User: The target is a coil containing protein from unclassified Queuovirinae, possibly a single domain of it.

Target sequence: MSESYARLEKQFKDALAAAGIETFENYTTSSETADEVFAVLEGLYGEPQGWVHSQLICFWVLEGHVLFVDQTDCFRVYLHP

Starting binder sequence: QSLLLQLLQIFLDIAKEQGMSPEEAANIHVEPLADIIEEYEREGELDFEKLLAAAPDDPQSRRIAELFVERAKEFIAELKRQQ

The predicted pose of the binder on its target:
């Protein structure tokens, strides 16, 4: 696990917590909370670089890592190492 | 975690192992790959020949595509065994 991965993970988790958003082991959240998560993530990183899979998955490329938001099954946030 | 996201992560891992930057891999390849995988979810068969044919002609891209096909086949076969 890289230093940038650990810093990025802490960054968005801390920002979500500051907004009152409980982070779970797999970051599952409600649809109302989803709007709040996007507001936080867009505030940190701007608009997603792309949307795929009929607009259910989006991504940002951050410091050599890819952050995904996946809404296909349930709402999830994943940072790829 | 969705099948699409799992396959995208496999692709990103292979691209990194082969020396492609995450920026290049994500900006150039994620959308076309997602389109092909979405077609699989709809039709029930992943067209690996189409995926290989769509790869750019350079050796790095061809190698990544070949490795992705092999690893994706193994992953899908394992998923079917778990059912």
């Amino acid at each position: 696990m890289s230093e940038s991965y650990a810093r990025l993970e802490k960054q968005f988790k801390d920002a979500l917590a500051a907004a009152g958003i409980e982070t779970f082991e797999n970051y599952t959240t409600s649809s109302e909370t989803a709007d709040e998560v996007f507001a936080v993530l867009e505030g940190l990183y701007g608009e997603p670089q792309g949307w795929v899979h009929s607009q259910l998955i989006c991504f940002w490329v951050l410091e050599g890592h890819v952050l995904f938001v996946d809404q296909t099954d349930c709402f999830r946030v994943y940072l790829h190492p | 975690q969705s099948l699409l996201l799992q396959l995208l992560q496999i692709f990103l891992d292979i691209a990194k192992e082969q020396g492609m930057s995450p920026e290049e891999a994500a900006n150039i390849h994620v959308e076309p790959l997602a389109d092909i995988i979405e077609e699989y979810e709809r039709e029930g068969e992943l067209d690996f020949e189409k995926l290989l044919a769509a790869a750019p002609d350079d050796p790095q891209s061809r190698r990544i595509a070949e490795l992705f096909v092999e690893r994706a086949k193994e992953f899908i076969a394992e998923l079917k065994r778990q059912q």

Advisor: All structures and binding outcomes here come from computation, not measurement.

User: What is the predicted verdict on the binder mutation P22L?

Advisor: Neutral, so the starting design remains the reference. In the binder's second helix, P22 rests against target G64. Leucine also reaches target V61, H65 and V66, but binder L8 loses its contact with target F68. Touching more of the target brings no net gain here.

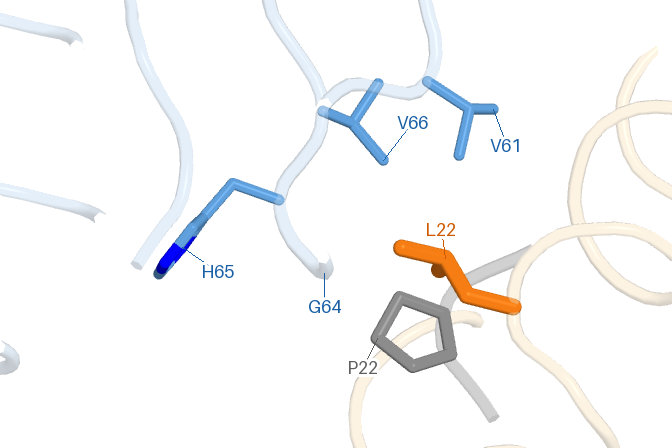
P22L near target V61, G64, H65 and V66, with the old side chain in gray, the new one in orange and target residues in blue. The close-ups each come from a single predicted structure, whose polar contacts are dashed; a bond that most other predictions lack is treated as absent in the text.

User: If we swap in L8A, is the binder expected to hold the target any differently?

Advisor: Yes, its predicted hold weakens, and the mutation is dropped. L8, in the first helix, lies against target F68, which alanine hardly reaches. Second-helix contacts also shift around target V52, H53 and S54. The likely cost is the lost hydrophobic cover on the F68 ring.

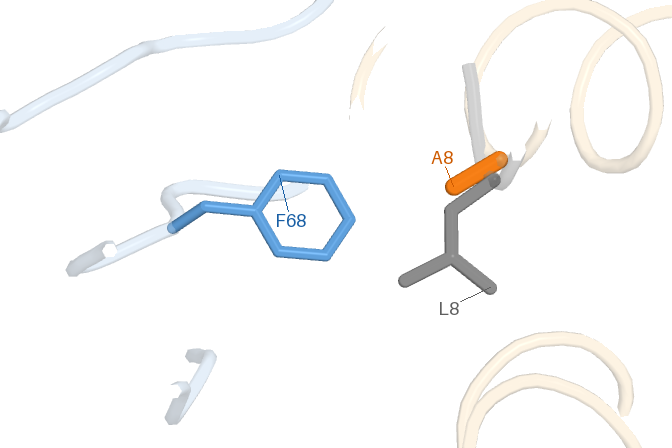
L8A beside target F68.

User: Does L4A weaken or strengthen predicted binding?

Advisor: It strengthens it, and this becomes the reference. L4, early in the first helix, touches target H53 and I57, while alanine keeps only H53. A lost contact does not explain a gain, though the smaller side chain may let the helix settle more comfortably.

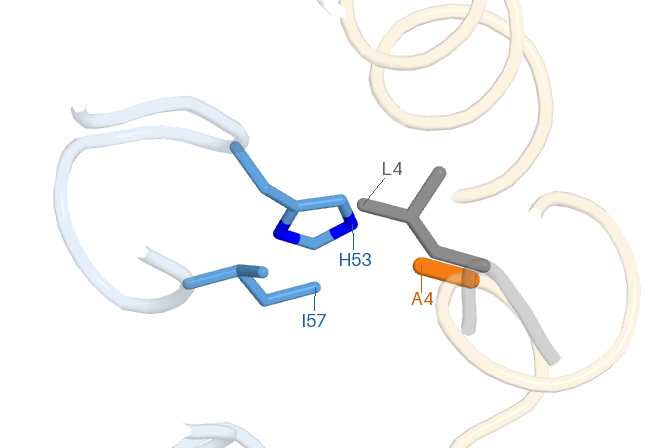
L4A with target H53 and I57.

User: For the step L5M/E41R, is modelled binding tighter, looser or the same?

Advisor: Looser, so neither is kept. In the first helix, L5 sits against target F68, D70 and Y78, and methionine trades Y78 for I57. In the second, E41 hydrogen-bonds to target H53, which arginine only grazes. Binder L8 also slips off target F68. Either mutation could be responsible.

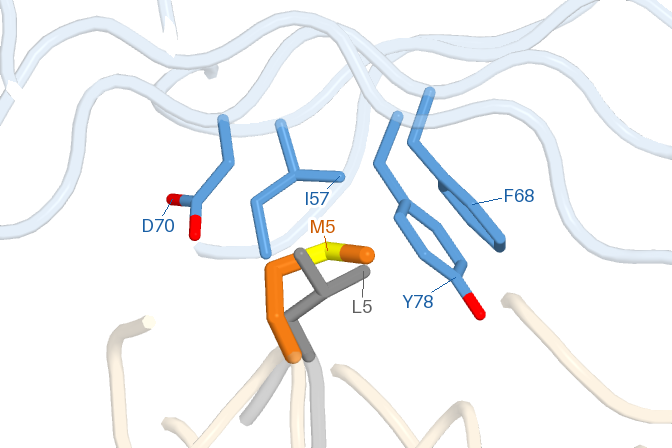
L5M among target I57, F68, D70 and Y78.

User: True or false: K16E is predicted to cost the binder some binding.

Advisor: True, and the reference stands. Lysine and glutamate at this first-helix position both just brush target P81, so the contacts do not explain the loss. Reversing the charge may be unfavorable near the end of the target chain, or within the binder itself.

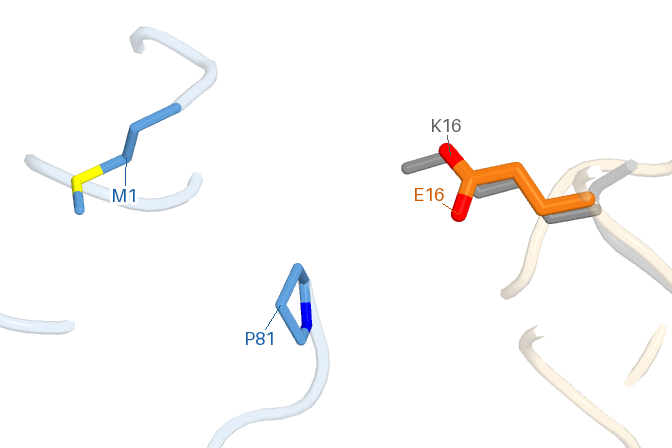
K16E with target M1 and P81.

User: Is Q1L/L12V predicted to be better than the reference, worse or the same?

Advisor: Far worse, and it is discarded. Binder residue 1, in the opening loop, barely meets the target either way. L12, in the first helix, lies across target V66, F68 and H80, and the shorter valine misses F68. Binder Q9 and K16 gain hydrogen bonds, while P22 and E31 lose contacts. L12V is the likelier cause, though it is not tested alone.

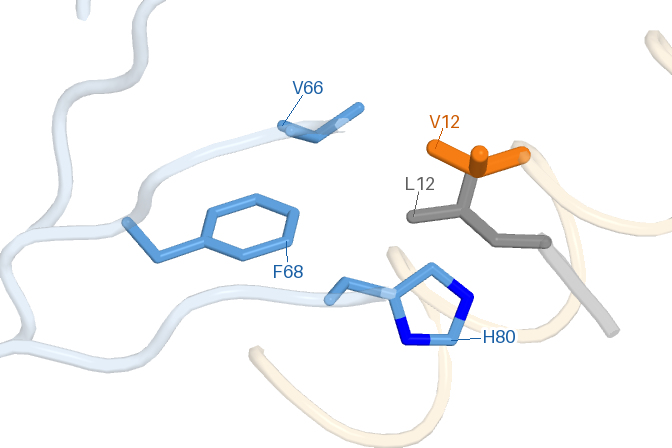
L12V with target V66, F68 and H80.

User: What verdict do the predictions give on Q9R/V30F?

Advisor: Beneficial, and both enter the reference. Arginine in the first helix does what glutamine did, hydrogen-bonding to target Y78 and lying against Y78 and H80. In the second helix, V30 touches only target F59, whereas phenylalanine spans F59 and F68. Binder A34 also gains target H53, and binder E31 loses V52. The added aromatic packing is a plausible reason, but neither mutation is isolated.

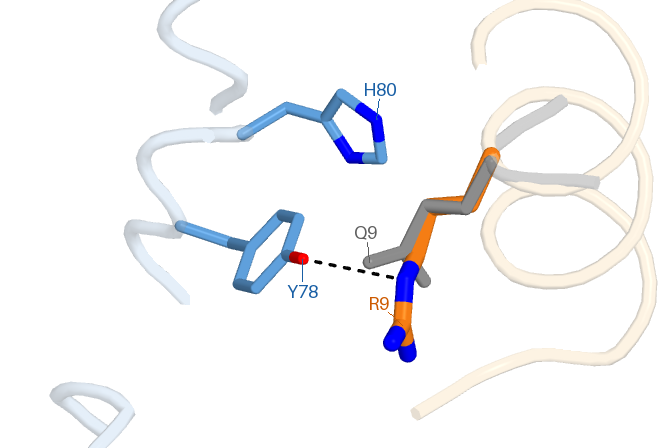
Q9R beside target Y78 and H80.

User: With E23R/F30A swapped in, does the modelled hold change?

Advisor: Yes, it falls sharply, and the reference stays. In the second helix, E23 touches target V61 and F30 covers target F59 and F68. The variant has no reliable predicted placement, so its contacts cannot be read. Removing the ring probably hollows out the hydrophobic interface, though the charge reversal may contribute.

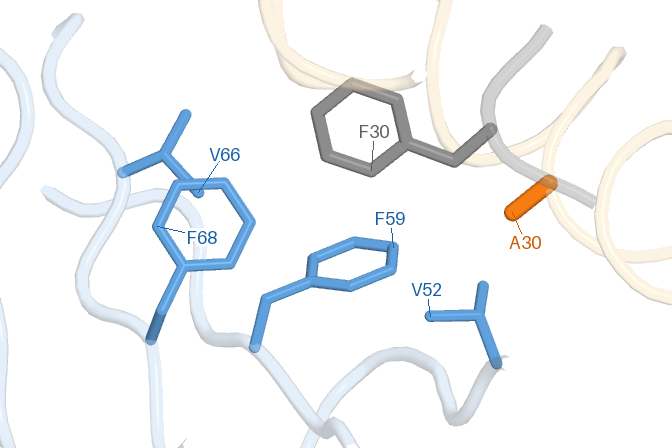
F30A with target V52, F59, V66 and F68.

User: Is E31V/E38K expected to weaken or strengthen binding?

Advisor: It is expected to weaken it, so both are left behind. Both sit in the second helix, and residue 31 only skims target V52 before and after. E38 leans on target H53 and hydrogen-bonds to both the side chain and backbone of S54. Lysine loses the backbone bond, plausibly because it cannot accept one as a carboxylate can. Valine, a poorer helix former, may share the blame.

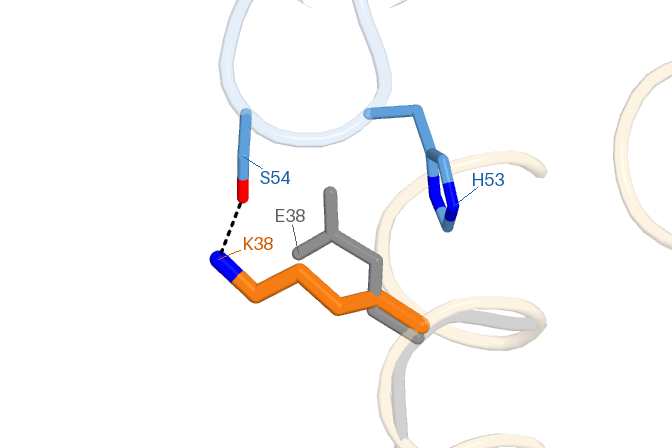
E38K next to target H53 and S54.

User: Does L12F/A26V come out tighter, looser or the same in the predictions?

Advisor: Looser, and it is not kept. Phenylalanine at binder position 12 retains target V66 and F68 but loses H80. In the second helix, residue 26 touches target F59 as either alanine or valine. Binder F30 moves off target F68 toward G50 and V52, and binder L8 loses target I57. The extra bulk may be displacing neighbors that already fit.

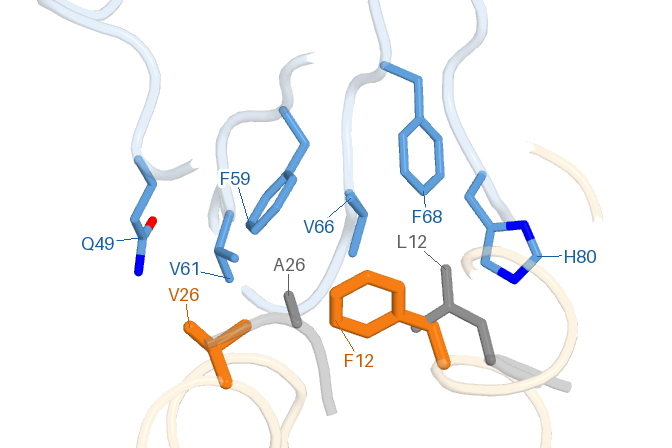
L12F/A26V with target Q49, F59, V61, V66, F68 and H80.

User: True or false: L5F/A26M would lower predicted binding.

Advisor: False; predicted binding is retained, and the reference is unchanged. Phenylalanine keeps the contacts of L5 with target F68, D70 and Y78 and adds R76, while methionine stays on target F59. Elsewhere, binder Q1 gains a backbone hydrogen bond to target D73, binder S2 loses its bond to target D70, and several packing contacts shift. The gains and losses seem to cancel.

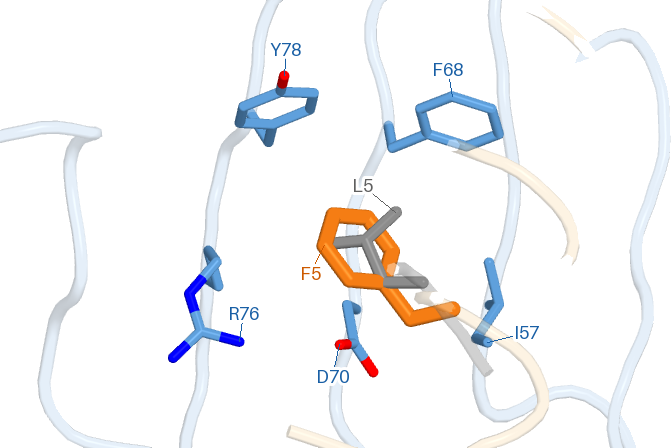
L5F among target I57, F68, D70, R76 and Y78.

User: Is K16P modelled as better, worse or the same?

Advisor: Much worse, so lysine stays. K16 only brushes target P81, and proline makes no lasting contact, a change too small to account for the drop. Proline lacks the backbone NH that a helix needs, so it probably distorts the helix carrying binder L5, L8 and L12.

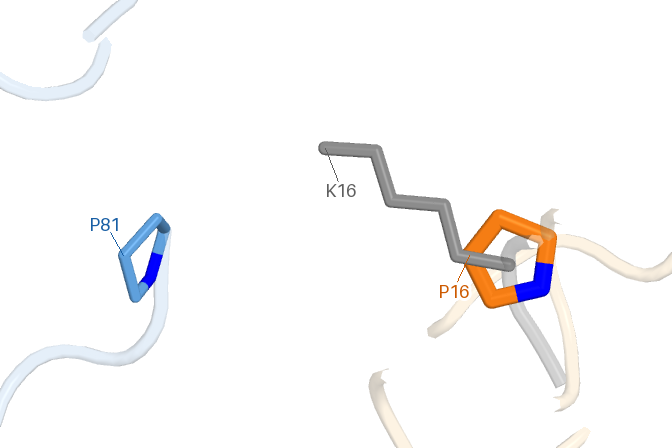
K16P near target P81.

User: And the computed verdict on I37V?

Advisor: Neutral, and it is not adopted. Isoleucine and valine at this second-helix position both rest on target H53. The extra carbon of isoleucine appears to add little.

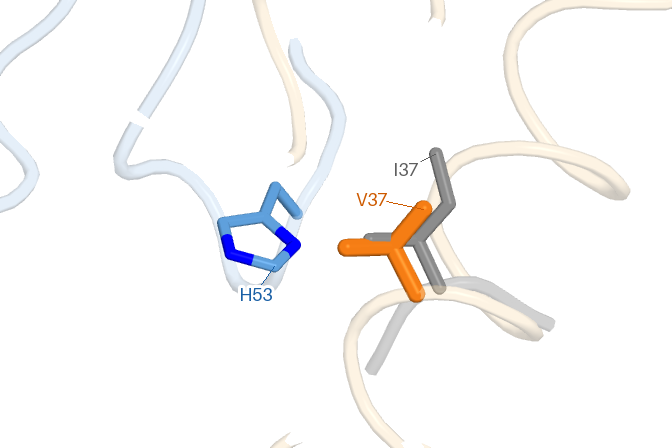
I37V beside target H53.

User: If we swap in R9K, does the predicted grip differ?

Advisor: Not really, and arginine stays. Lysine gives up the hydrogen bond to target Y78 but still lies along Y78 and H80. That suggests the bond is dispensable when a long, polar-tipped side chain covers those rings.

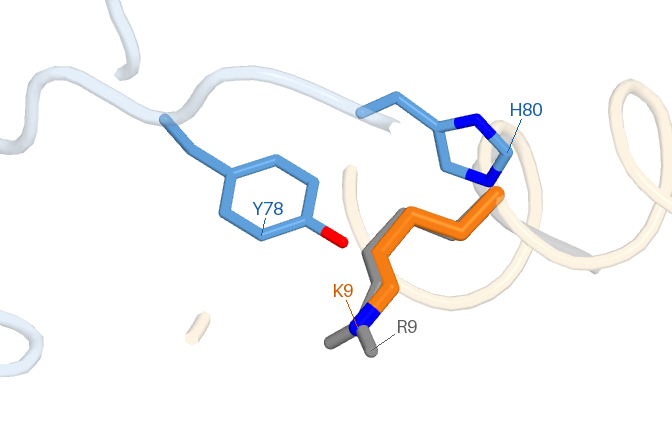
R9K with target Y78 and H80.

User: Does L8V/E38F weaken or strengthen modelled binding?

Advisor: It weakens it greatly, and both are dropped. Binder L8 touches target I57 and F68, and valine keeps only F68. Phenylalanine at 38 still meets target H53 but forfeits both hydrogen bonds to S54. Binder S2, A4 and R9 each lose an interaction too. Both mutations may hurt, in keeping with the earlier steps containing L8A and E38K.

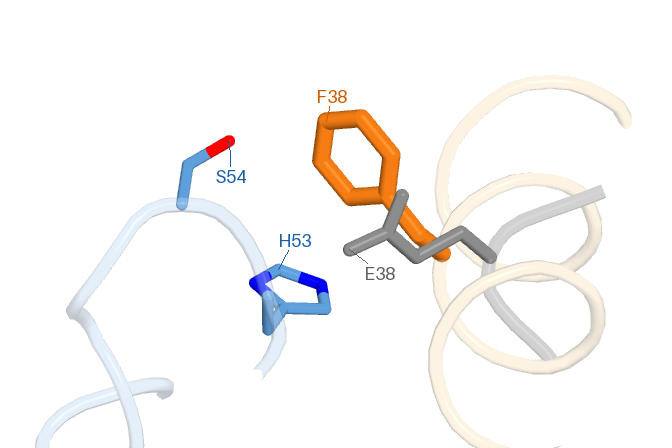
E38F beside target H53 and S54.

User: Is L8F/E23D predicted to bind tighter, looser or the same?

Advisor: Tighter, and it becomes the reference. Phenylalanine at 8 keeps target F68 and lets go of I57, while aspartate touches target V61 just as glutamate did. Binder S2 and A4 lose their packing against target T72 and H53, respectively. These contacts do not explain the gain. A ring may suit F68 better than leucine does, but E23D could matter as well.

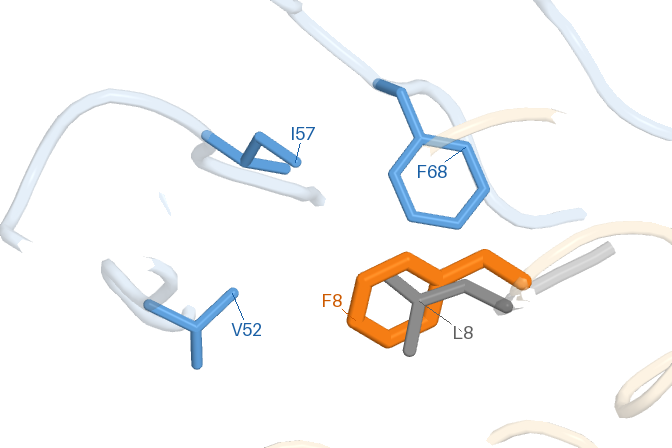
L8F with target V52, I57 and F68.

User: True or false: R9V/P22I is expected to cost binding.

Advisor: True, so the reference holds. Valine still touches target Y78 and H80 but cannot hydrogen-bond to Y78. Isoleucine keeps target G64 and adds H65. Among other shifts, binder L5 loses target Y78. Since lysine manages without the hydrogen bond, valine's shortness or lack of polarity is a better suspect, though P22I cannot be cleared.

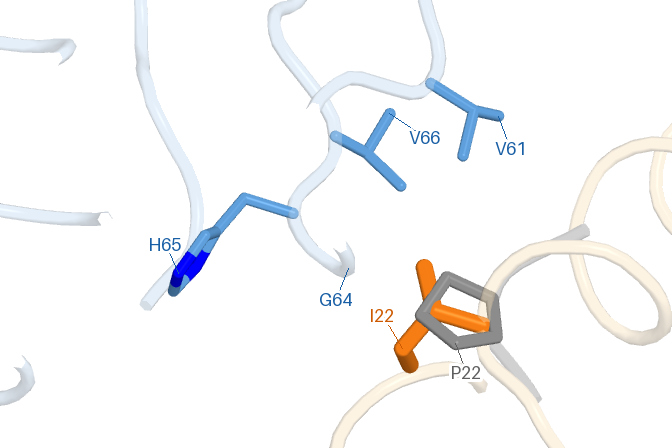
P22I near target V61, G64, H65 and V66.

User: How does S2Y/R9L compare with the reference in the predictions: better, worse or the same?

Advisor: Worse, and it is set aside. In the opening loop, S2 hydrogen-bonds to target D70 and T72, and tyrosine gives up both to lie against R76. Leucine at 9 keeps target Y78 and H80 and adds F68, but loses the Y78 hydrogen bond. Binder L5 again leaves Y78. Trading polar interactions for packing seems a poor exchange here, although the two effects cannot be separated.

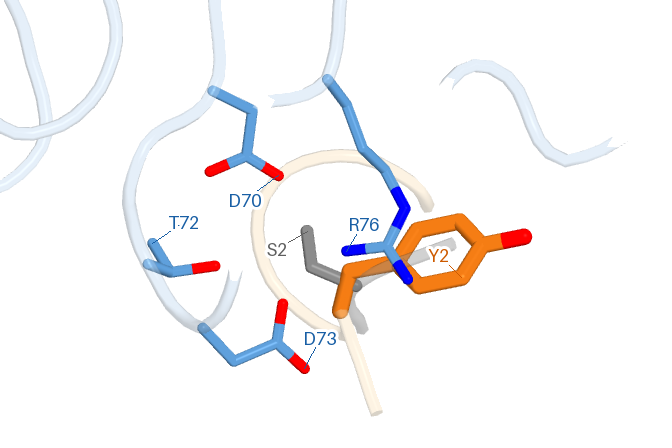
S2Y with target D70, T72, D73 and R76.

User: What is the predicted verdict on R9K/F30H?

Advisor: Strongly detrimental, so it is not carried forward. Lysine again keeps target Y78 and H80 without the hydrogen bond. Histidine at 30 stays on target F59 but exchanges F68 for V52, and binder L5 and A34 each lose a contact as others form. R9K alone is neutral on the previous reference, which points to F30H. A polar ring probably suits this hydrophobic patch poorly.

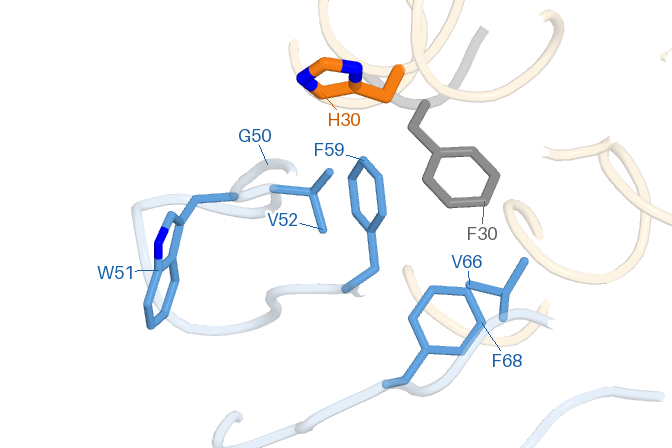
F30H among target G50, W51, V52, F59, V66 and F68.

User: Which design is best overall, and what does this target want from a binder?

Advisor: The best carries L4A/L8F/Q9R/E23D/V30F. It is predicted to bind far better than the starting design, with a confidently modelled interface.

Final sequence: QSLALQLFRIFLDIAKEQGMSPDEAANIHFEPLADIIEEYEREGELDFEKLLAAAPDDPQSRRIAELFVERAKEFIAELKRQQ

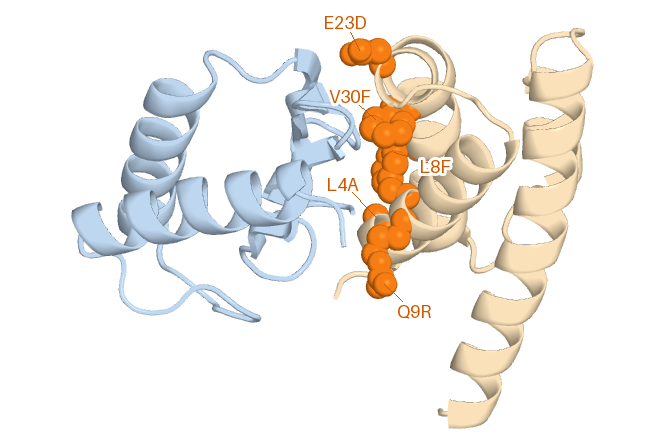
The whole final complex, with the target in pale blue, the binder in pale orange and side chains that differ from the start as orange spheres.

The predictions favor hydrophobic cover over the target's strands, centered on F68 and extending to F59 and V66. Binder positions 5, 8, 12 and 30 provide it. The favored choices are phenylalanine at 8 and 30, leucine at 12, and leucine or possibly phenylalanine at 5. Several of these preferences rest on paired mutations and are therefore less certain. Position 4 does better with alanine than with leucine.

Around that core, the predictions favor a long polar side chain, arginine or lysine, at binder position 9 against target Y78 and H80. They also favor keeping binder S2 by target D70 and T72, and binder E38 and E41 by target H53 and S54. Binder D13 and N27 hydrogen-bond to target H80 and Q49, respectively, but their importance is untested.

The changes to avoid, on these predictions, are shrinking position 8, resizing 12, placing a small or polar residue at 30, replacing the carboxylate at 38, and putting glutamate or proline at 16. Added contacts alone are a poor guide, and are best judged by whether the packing around target F68 survives them.